The site on this bacterial OmpA-like domain posed a mixed chemical problem. A helix bearing both glutamines and aliphatic side chains lay beside a β-strand, so a binder had to satisfy polar groups and cover hydrophobic ones within the same small area. The binder was a 117-residue nanobody, numbered here sequentially along its chain rather than by an antibody scheme. All structures and effects on binding were computed, not measured, and may be mistaken.

Target sequence: MGVIRQISQVLQQESGMNLKIVGHTDADGSDENNLALSQKRAEAVKNALVSVYGIDANRLRAEGKGETEPVADNTTTDGKAQNRRVEFIKI

Starting nanobody: QVQLQESGGGLVQPGGSLRLSCAASGSLSGIDGMGWYRQAPGKQRELVAAIFSESATLYADSVKGRFTISRDNAKNTVYLQMNSLKPEDTAVYYCTAMDLGSGGNYWGQGTQVTVSS

Computed backbone of the complex, before any changes:
Amino acid sequence: MGVIRQISQVLQQESGMNLKIVGHTDADGSDENNLALSQKRAEAVKNALVSVYGIDANRLRAEGKGETEPVADNTTTDGKAQNRRVEFIKI
Amino acid sequence: QVQLQESGGGLVQPGGSLRLSCAASGSLSGIDGMGWYRQAPGKQRELVAAIFSESATLYADSVKGRFTISRDNAKNTVYLQMNSLKPEDTAVYYCTAMDLGSGGNYWGQGTQVTVSS
Repeated sequence: MGVIRQISQVLQQESGMNLKIVGHTDADGSDENNLALSQKRAEAVKNALVSVYGIDANRLRAEGKGETEPVADNTTTDGKAQNRRVEFIKI
Repeated sequence: QVQLQESGGGLVQPGGSLRLSCAASGSLSGIDGMGWYRQAPGKQRELVAAIFSESATLYADSVKGRFTISRDNAKNTVYLQMNSLKPEDTAVYYCTAMDLGSGGNYWGQGTQVTVSS
């Protein structure tokens, strides 16, 4: 909720900016399920930006990476929590 | 009123690292998103990285994998760890803070980063 509003403000301030929305998981579960889950989460963020904040869908690409791009240790509770994330990339 | 103080810029060789800091002070209750823009001579100012609620991050594609943004909420400070620096990273780096209420931004004075052999 707060993050989606904040991203919408950035997109409105930067009218030429396009974003890739990238979903990630920790390493628990299967690769296939994690890829599907991460894709679904990224699409939900895109859909909220479009439907709630009126961002042009052509400015947004949603992508899931599953567990393939960890930023922290998947063997610890804190590391797994850090890996369960959505990232935004200006393209 | 919010004040932003950048530090950590300087001269570094290609492949080197720098860590920028931005400390926020003043009336912070409406401040949530913080980040870094940069402007090289003759170019438009561009977003480099931002960090938002729940540690959500935004990176420019050109810096993804090399730069890491982080926040210390206890110190109201945002950091930009810049690794594998390239000459094209040379710019003045500006800290910014998003005011959730007004929808506007606060800006620091900028800190120079120069990557040169």

In the starting model, the nanobody's CDR2 ran along the target strand, with the backbones of Thr57 and Tyr59 hydrogen-bonded to target Phe88 and Lys90. Binder Phe52 and Leu58 supplied hydrophobic contacts, while CDR1 and CDR3 met the helix around target Gln6, Gln9 and Gln13. Each variant was made from the best design so far, the parent, and compared with it. All substitutions were in the nanobody.

L58S, in CDR2, was predicted to diminish binding sharply. The parent's leucine had rested against target Leu19 and Phe88, and with serine the model could not place the nanobody reliably. A small hydroxyl side chain would presumably have left those hydrophobic groups uncovered.

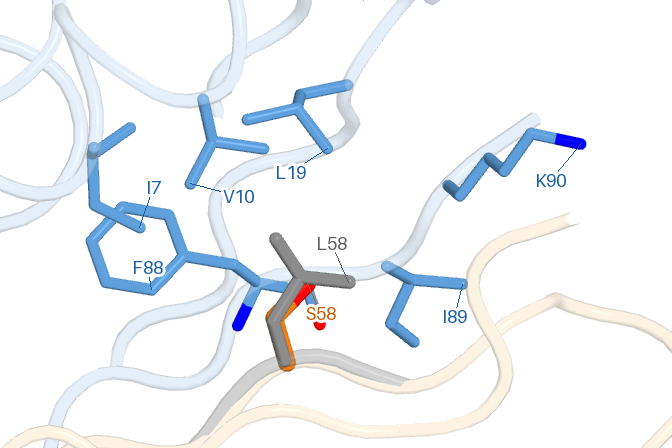
L58S laid onto the parent's pose near target Leu19 and Phe88, with the old side chain in gray, the new one in orange and target residues in blue. Here and below, any dashes link polar atoms that lie close in one sampled model; only those that persist from model to model count as bonds in the text.

With L58V, predicted affinity also decreased steeply, and again no dependable complex emerged. Valine kept the hydrocarbon character but was shorter and branched closer to the backbone, which suggested that hydrophobicity alone was not enough to bridge target Leu19 and Phe88.

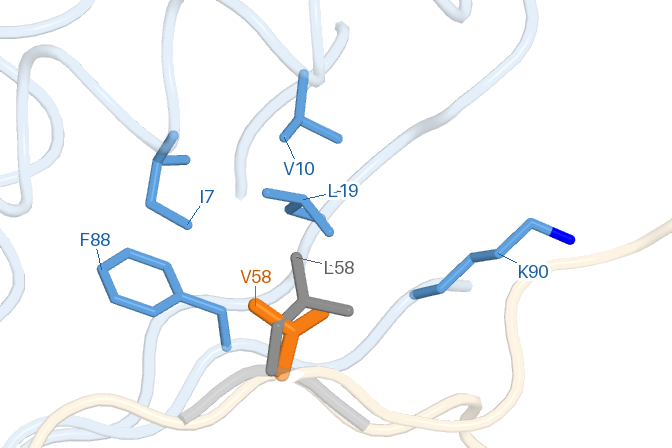
Close-up of L58V with target Val10, Leu19 and Phe88.

The combination of D32N, L58Y and G103A left predicted binding about where it was. Tyr58 kept the contacts with target Leu19 and Phe88 and extended to Met17 and Lys90, while binder Ser55 gained a backbone hydrogen bond to target Val86. Against that, Asn32 in CDR1 only grazed target Gln6, binder Ser53 lost its hydrogen bonds to the same glutamine, and Ala103 in CDR3 gave up the glycine's backbone bond to target Gln13. Gains and losses may have cancelled, and the starting design remained the parent.

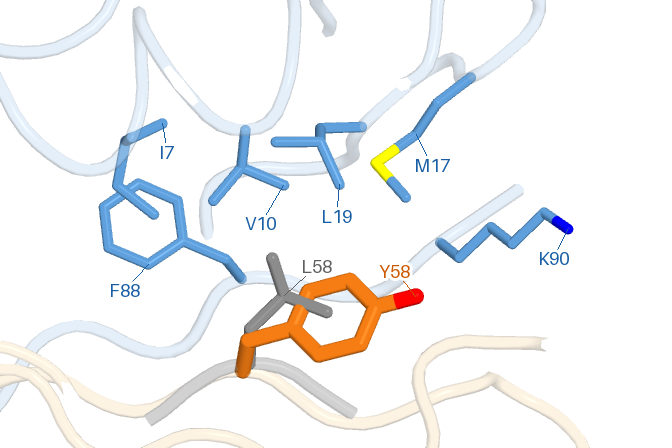
Close-up of L58Y with target Met17, Leu19, Phe88 and Lys90.

L100H, in CDR3, was predicted to boost binding greatly. Histidine lay against target Arg5, just as leucine had. Elsewhere, framework Glu46 gained a salt bridge to target Lys90, and binder Asp32 lost a hydrogen bond to target Gln6. A polar ring may have suited this charged part of the helix better than a hydrocarbon, but the contacts did not account for so large an effect. This variant became the parent.

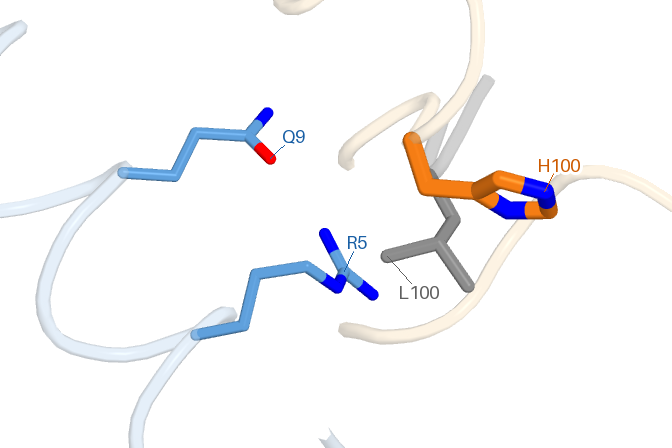
Close-up of L100H with target Arg5 and Gln9.

F52Y made the nanobody much less likely to bind, by the model. Phe52 in CDR2 had covered target Gln6, Ile7 and Val10, and the tyrosine no longer reached Val10. The new Glu46 salt bridge went too, along with the packing of binder Tyr37 on target Glu14 and the hydrogen bond from binder Asn105 to target Gln13. With this parent's neighboring side chains, accommodating the hydroxyl seemed to disturb the fit well beyond the ring.

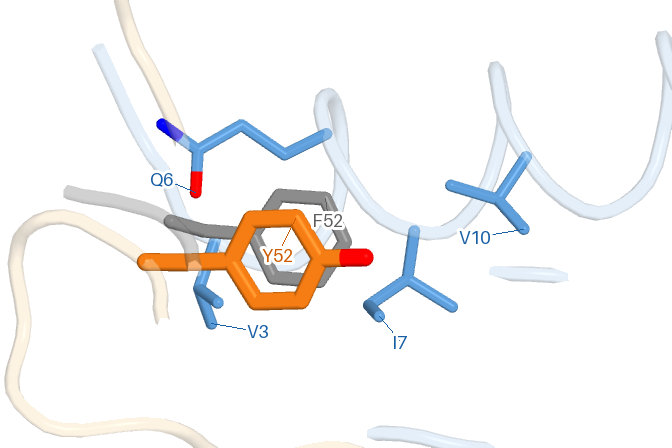
Close-up of F52Y with target Val3, Gln6, Ile7 and Val10.

Next door, S53P was expected to hurt badly. Serine had hydrogen-bonded to target Gln6 through both its backbone and its side chain, whereas proline made only glancing contact. Binder Asp32 also lost a backbone bond to Gln6, and the Glu46 salt bridge broke. Proline has neither an amide hydrogen nor a hydroxyl, and its ring restricts the backbone, so it was probably a poor partner for the glutamine.

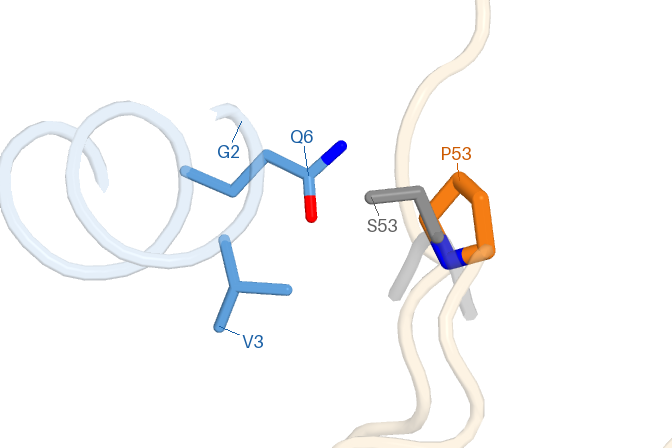
Close-up of S53P with target Val3 and Gln6.

Predicted affinity fell a long way with L58F. Where leucine had fitted against target Leu19 and Phe88, phenylalanine yielded no trustworthy pose. Bulk alone was an unconvincing explanation, since tyrosine had been accommodated there, although in a different parent and with other substitutions alongside.

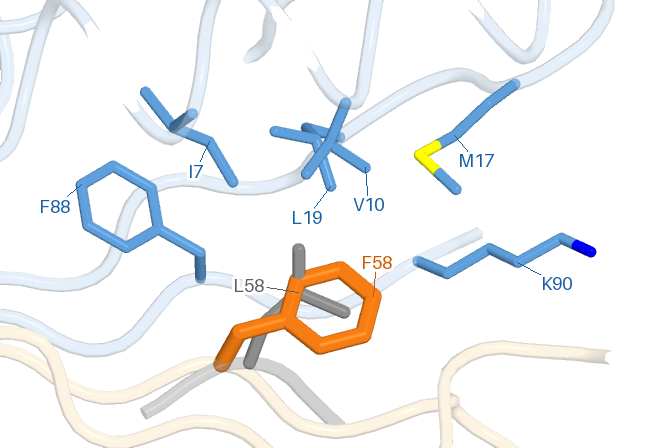
Close-up of L58F with target Met17, Leu19 and Phe88.

Together, S53Q, T57S and D99E were predicted to diminish binding. Gln53 retained the backbone bond to target Gln6 but replaced the serine's side-chain bond with simple packing. Ser57 lost the threonine's backbone pairing with target Phe88, while Glu99 in CDR3 kept the backbone bond that aspartate had made to target Gln9. Threonine favors a strand conformation more than serine does, so a loosened strand was plausible, though the blame could not be assigned to one substitution.

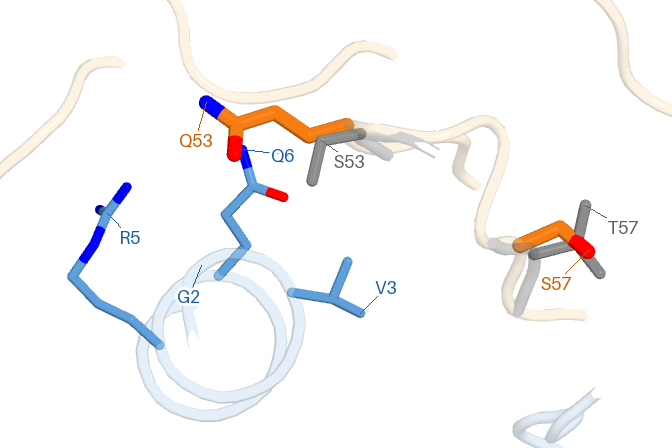
Close-up of S53Q and T57S with target Val3, Arg5 and Gln6.

A variant carrying F52L, S53L and T57I was far less likely to bind in the model, which found no convincing way to dock it. It removed the aromatic ring from the target helix, took away the hydroxyl that bonded to target Gln6, and altered a residue paired with target Phe88. Any of these could have mattered.

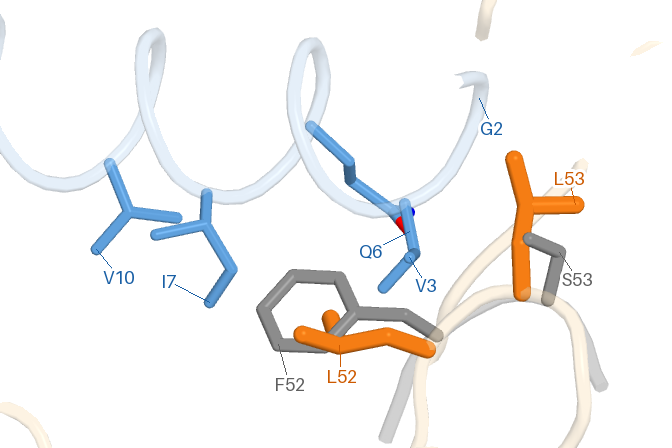
Close-up of F52L and S53L with target Gln6, Ile7 and Val10.

N105Y, in CDR3, made no appreciable difference to predicted affinity. The asparagine's hydrogen bond to target Gln13 gave way to packing by the ring, and binder Gly103 lost its backbone bond to that residue. This end of the helix apparently accepted either kind of contact. The parent was retained.

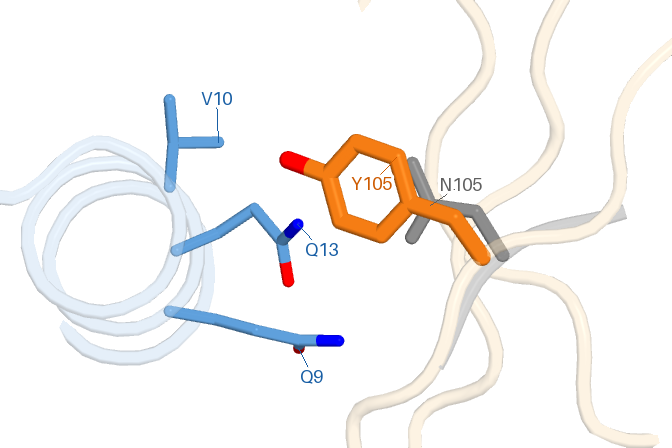
Close-up of N105Y with target Gln9, Val10 and Gln13.

D32G, in CDR1, was expected to help. In this parent, Asp32 had formed a salt bridge with target Arg5 and had both packed against Gln6 and bonded to it through the backbone. Glycine hardly touched the target, but the backbone of neighboring Gly33 took over the bond to Gln6. Binder Phe52 also reached target Val3, and framework Leu47 met target Met17. Removing the side chain may have let the loop settle against the helix in a way that outweighed the lost salt bridge. The glycine joined His100 in the new parent.

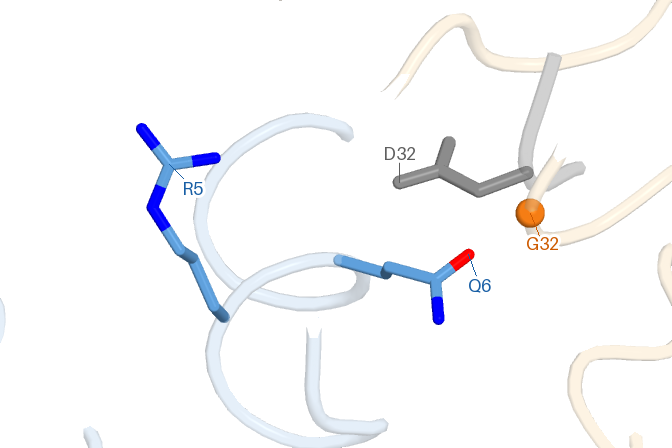
Close-up of D32G with target Arg5 and Gln6.

Predicted affinity decreased with Y59E, in CDR2. The backbone hydrogen bonds to target Phe88 and Lys90 were unchanged, so the contacts offered no explanation. Glutamate may have supported the strand less well than an aromatic residue, or been unwelcome near target Glu87.

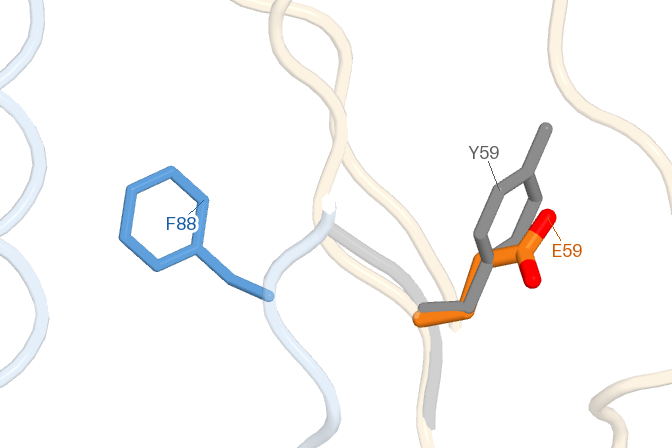
Close-up of Y59E with target Phe88.

G32V was predicted to diminish binding considerably. Valine packed against target Gln6 as glycine could not, but the Gly33 backbone bond to Gln6 disappeared, as did the Glu46 salt bridge and the contact between binder Leu47 and target Met17. The branched side chain probably prevented the loop arrangement that glycine had allowed.

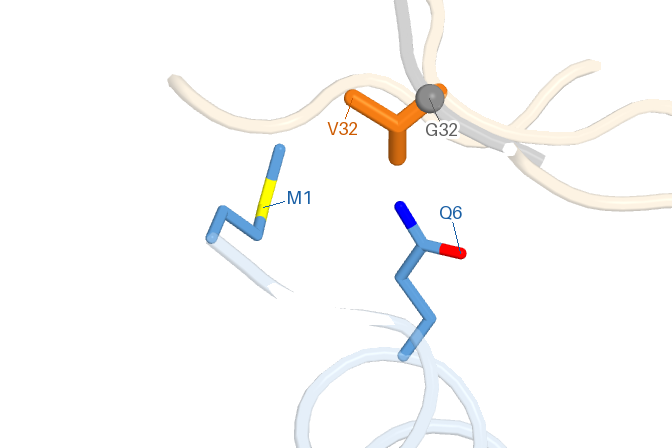
Close-up of G32V with target Met1 and Gln6.

L58V, now in the parent containing Gly32 and His100, was again expected to hurt severely. This time there was a pose to inspect. Valine still touched target Phe88 but fell short of Leu19, and binder Leu47 lost a backbone hydrogen bond to target Lys90. That supported the idea that position 58 needed reach.

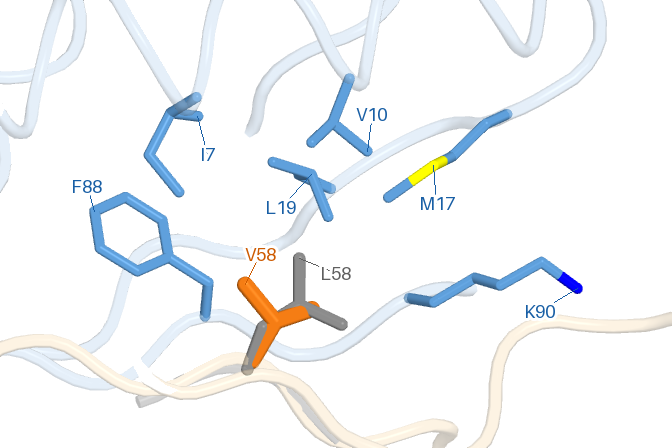
Close-up of L58V with target Leu19, Phe88 and Lys90.

By the model, M98H left the nanobody less likely to bind. Met98 in CDR3 had lain across target Gln6, Gln9 and Val10. Histidine added a hydrogen bond to Gln9 but lost Val10, and binder Leu58 drew away from target Leu19. The new polar contact appeared to be poor compensation for the hydrophobic packing that the flexible methionine had supported.

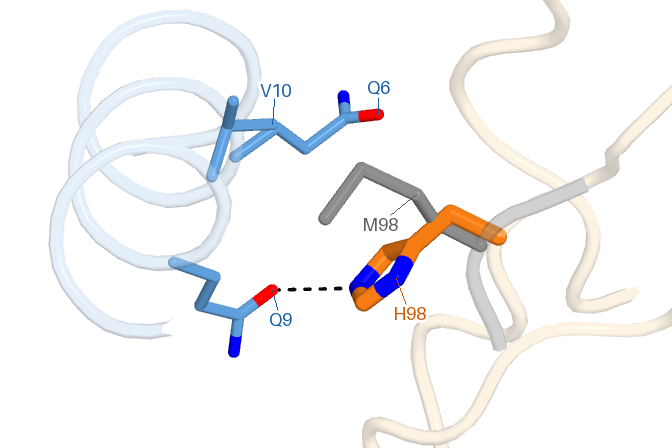
Close-up of M98H with target Gln6, Gln9 and Val10.

L58I brought a large decrease in predicted affinity. Like valine, isoleucine kept target Phe88 and lost Leu19. Binder Ser55 also let go of target Arg85 and Val86, and binder Leu47 exchanged its backbone bond to target Lys90 for packing. A new salt bridge from framework Arg45 to target Glu14 did not make up for this. Because leucine and isoleucine are isomers, the result pointed to shape, with branching at the β-carbon seemingly ill suited to this position.

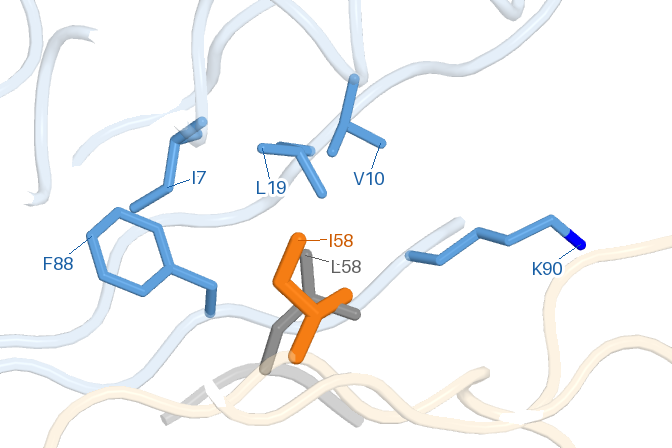
Close-up of L58I with target Leu19, Phe88 and Lys90.

G32S was expected to hurt a great deal. Serine packed on target Gln6 and hydrogen-bonded to it through both backbone and side chain, and framework Asp61 gained contact with target Ile91. As with valine, however, the bond from binder Gly33 to Gln6 was lost. Direct contacts at position 32 seemed to count for less than the loop geometry available to glycine.

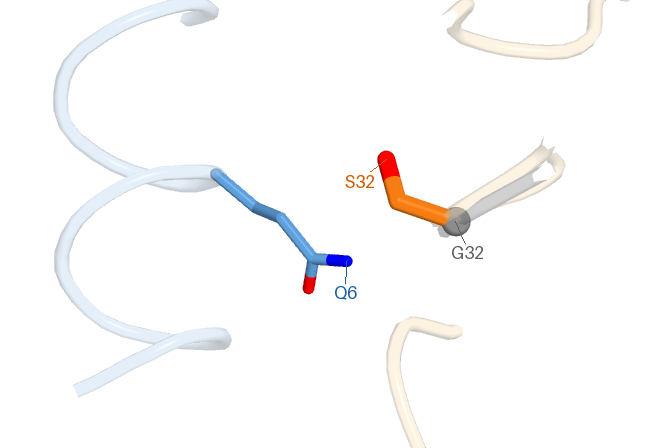
Close-up of G32S with target Gln6.

F52Y, L58M and Y59F together were predicted to boost binding. Tyr52 kept target Val3, Gln6 and Ile7 but, as before, lost Val10. Met58 held on to target Leu19 and Phe88 and also reached Ile7 and Val10, and Phe59 preserved the backbone pairing. Binder His100 gained a hydrogen bond to the backbone of target Met1, while at target Lys90 the Glu46 salt bridge and the Leu47 backbone bond gave way to packing by Leu47. The long, unbranched methionine may have covered what tyrosine left exposed, which would explain why F52Y fared differently here, but no variant isolated its contribution. All three substitutions were kept.

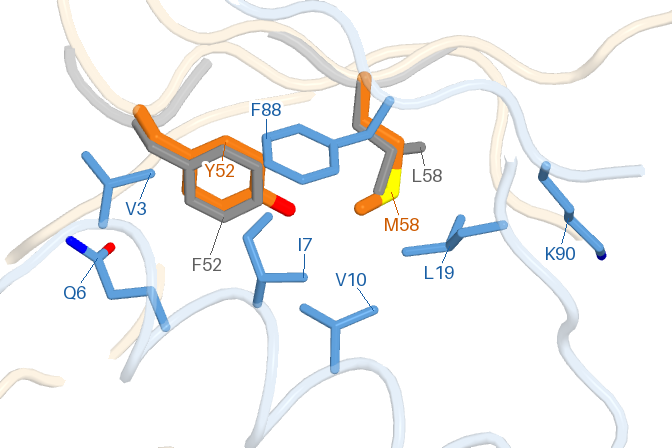
Close-up of F52Y and L58M with target Val3, Gln6, Ile7, Val10, Leu19 and Phe88.

That variant was the best overall. It carried D32G, F52Y, L58M, Y59F and L100H, had a confidently modelled interface, and was predicted to bind far better than the starting nanobody.

Final nanobody: QVQLQESGGGLVQPGGSLRLSCAASGSLSGIGGMGWYRQAPGKQRELVAAIYSESATMFADSVKGRFTISRDNAKNTVYLQMNSLKPEDTAVYYCTAMDHGSGGNYWGQGTQVTVSS

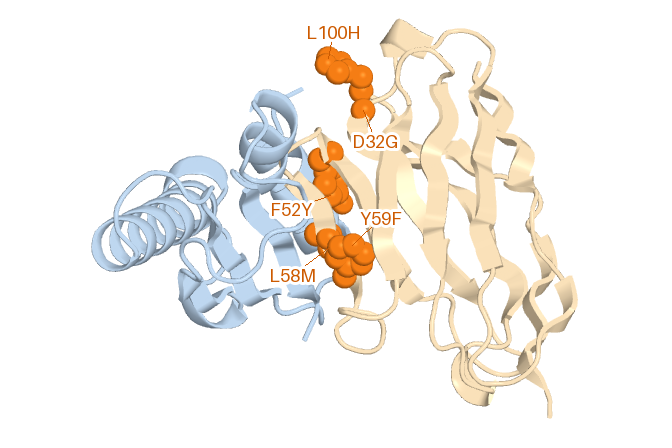
The whole final complex, with the target in pale blue, the nanobody in pale orange and the side chains that differ from the start as orange spheres.

The predictions favored a binder that paired its backbone with the target strand at Val86, Phe88 and Lys90 and covered the adjoining hydrophobic patch of Ile7, Val10, Leu19 and Phe88. Binder Ser55, Thr57, an aromatic residue at 59 and Asp61 provided the pairing, with Lys64 forming a salt bridge to target Glu87. Position 58 needed a hydrophobic side chain that reached target Leu19, either leucine or, in the final combination, methionine. Position 52 was best served by an aromatic ring, with tyrosine favored only alongside Met58 and Phe59.

Along the helix, the models preferred glycine at binder position 32, which left Gly33 to bond with target Gln6, together with serine at 53, methionine at 98 and histidine at 100. Position 105 was more permissive. They disfavored serine, phenylalanine and β-branched residues at 58, valine or serine at 32, proline at 53 and glutamate at 59. An added hydrogen bond or salt bridge was not expected to help when it came at the expense of the hydrophobic packing or the backbone contacts.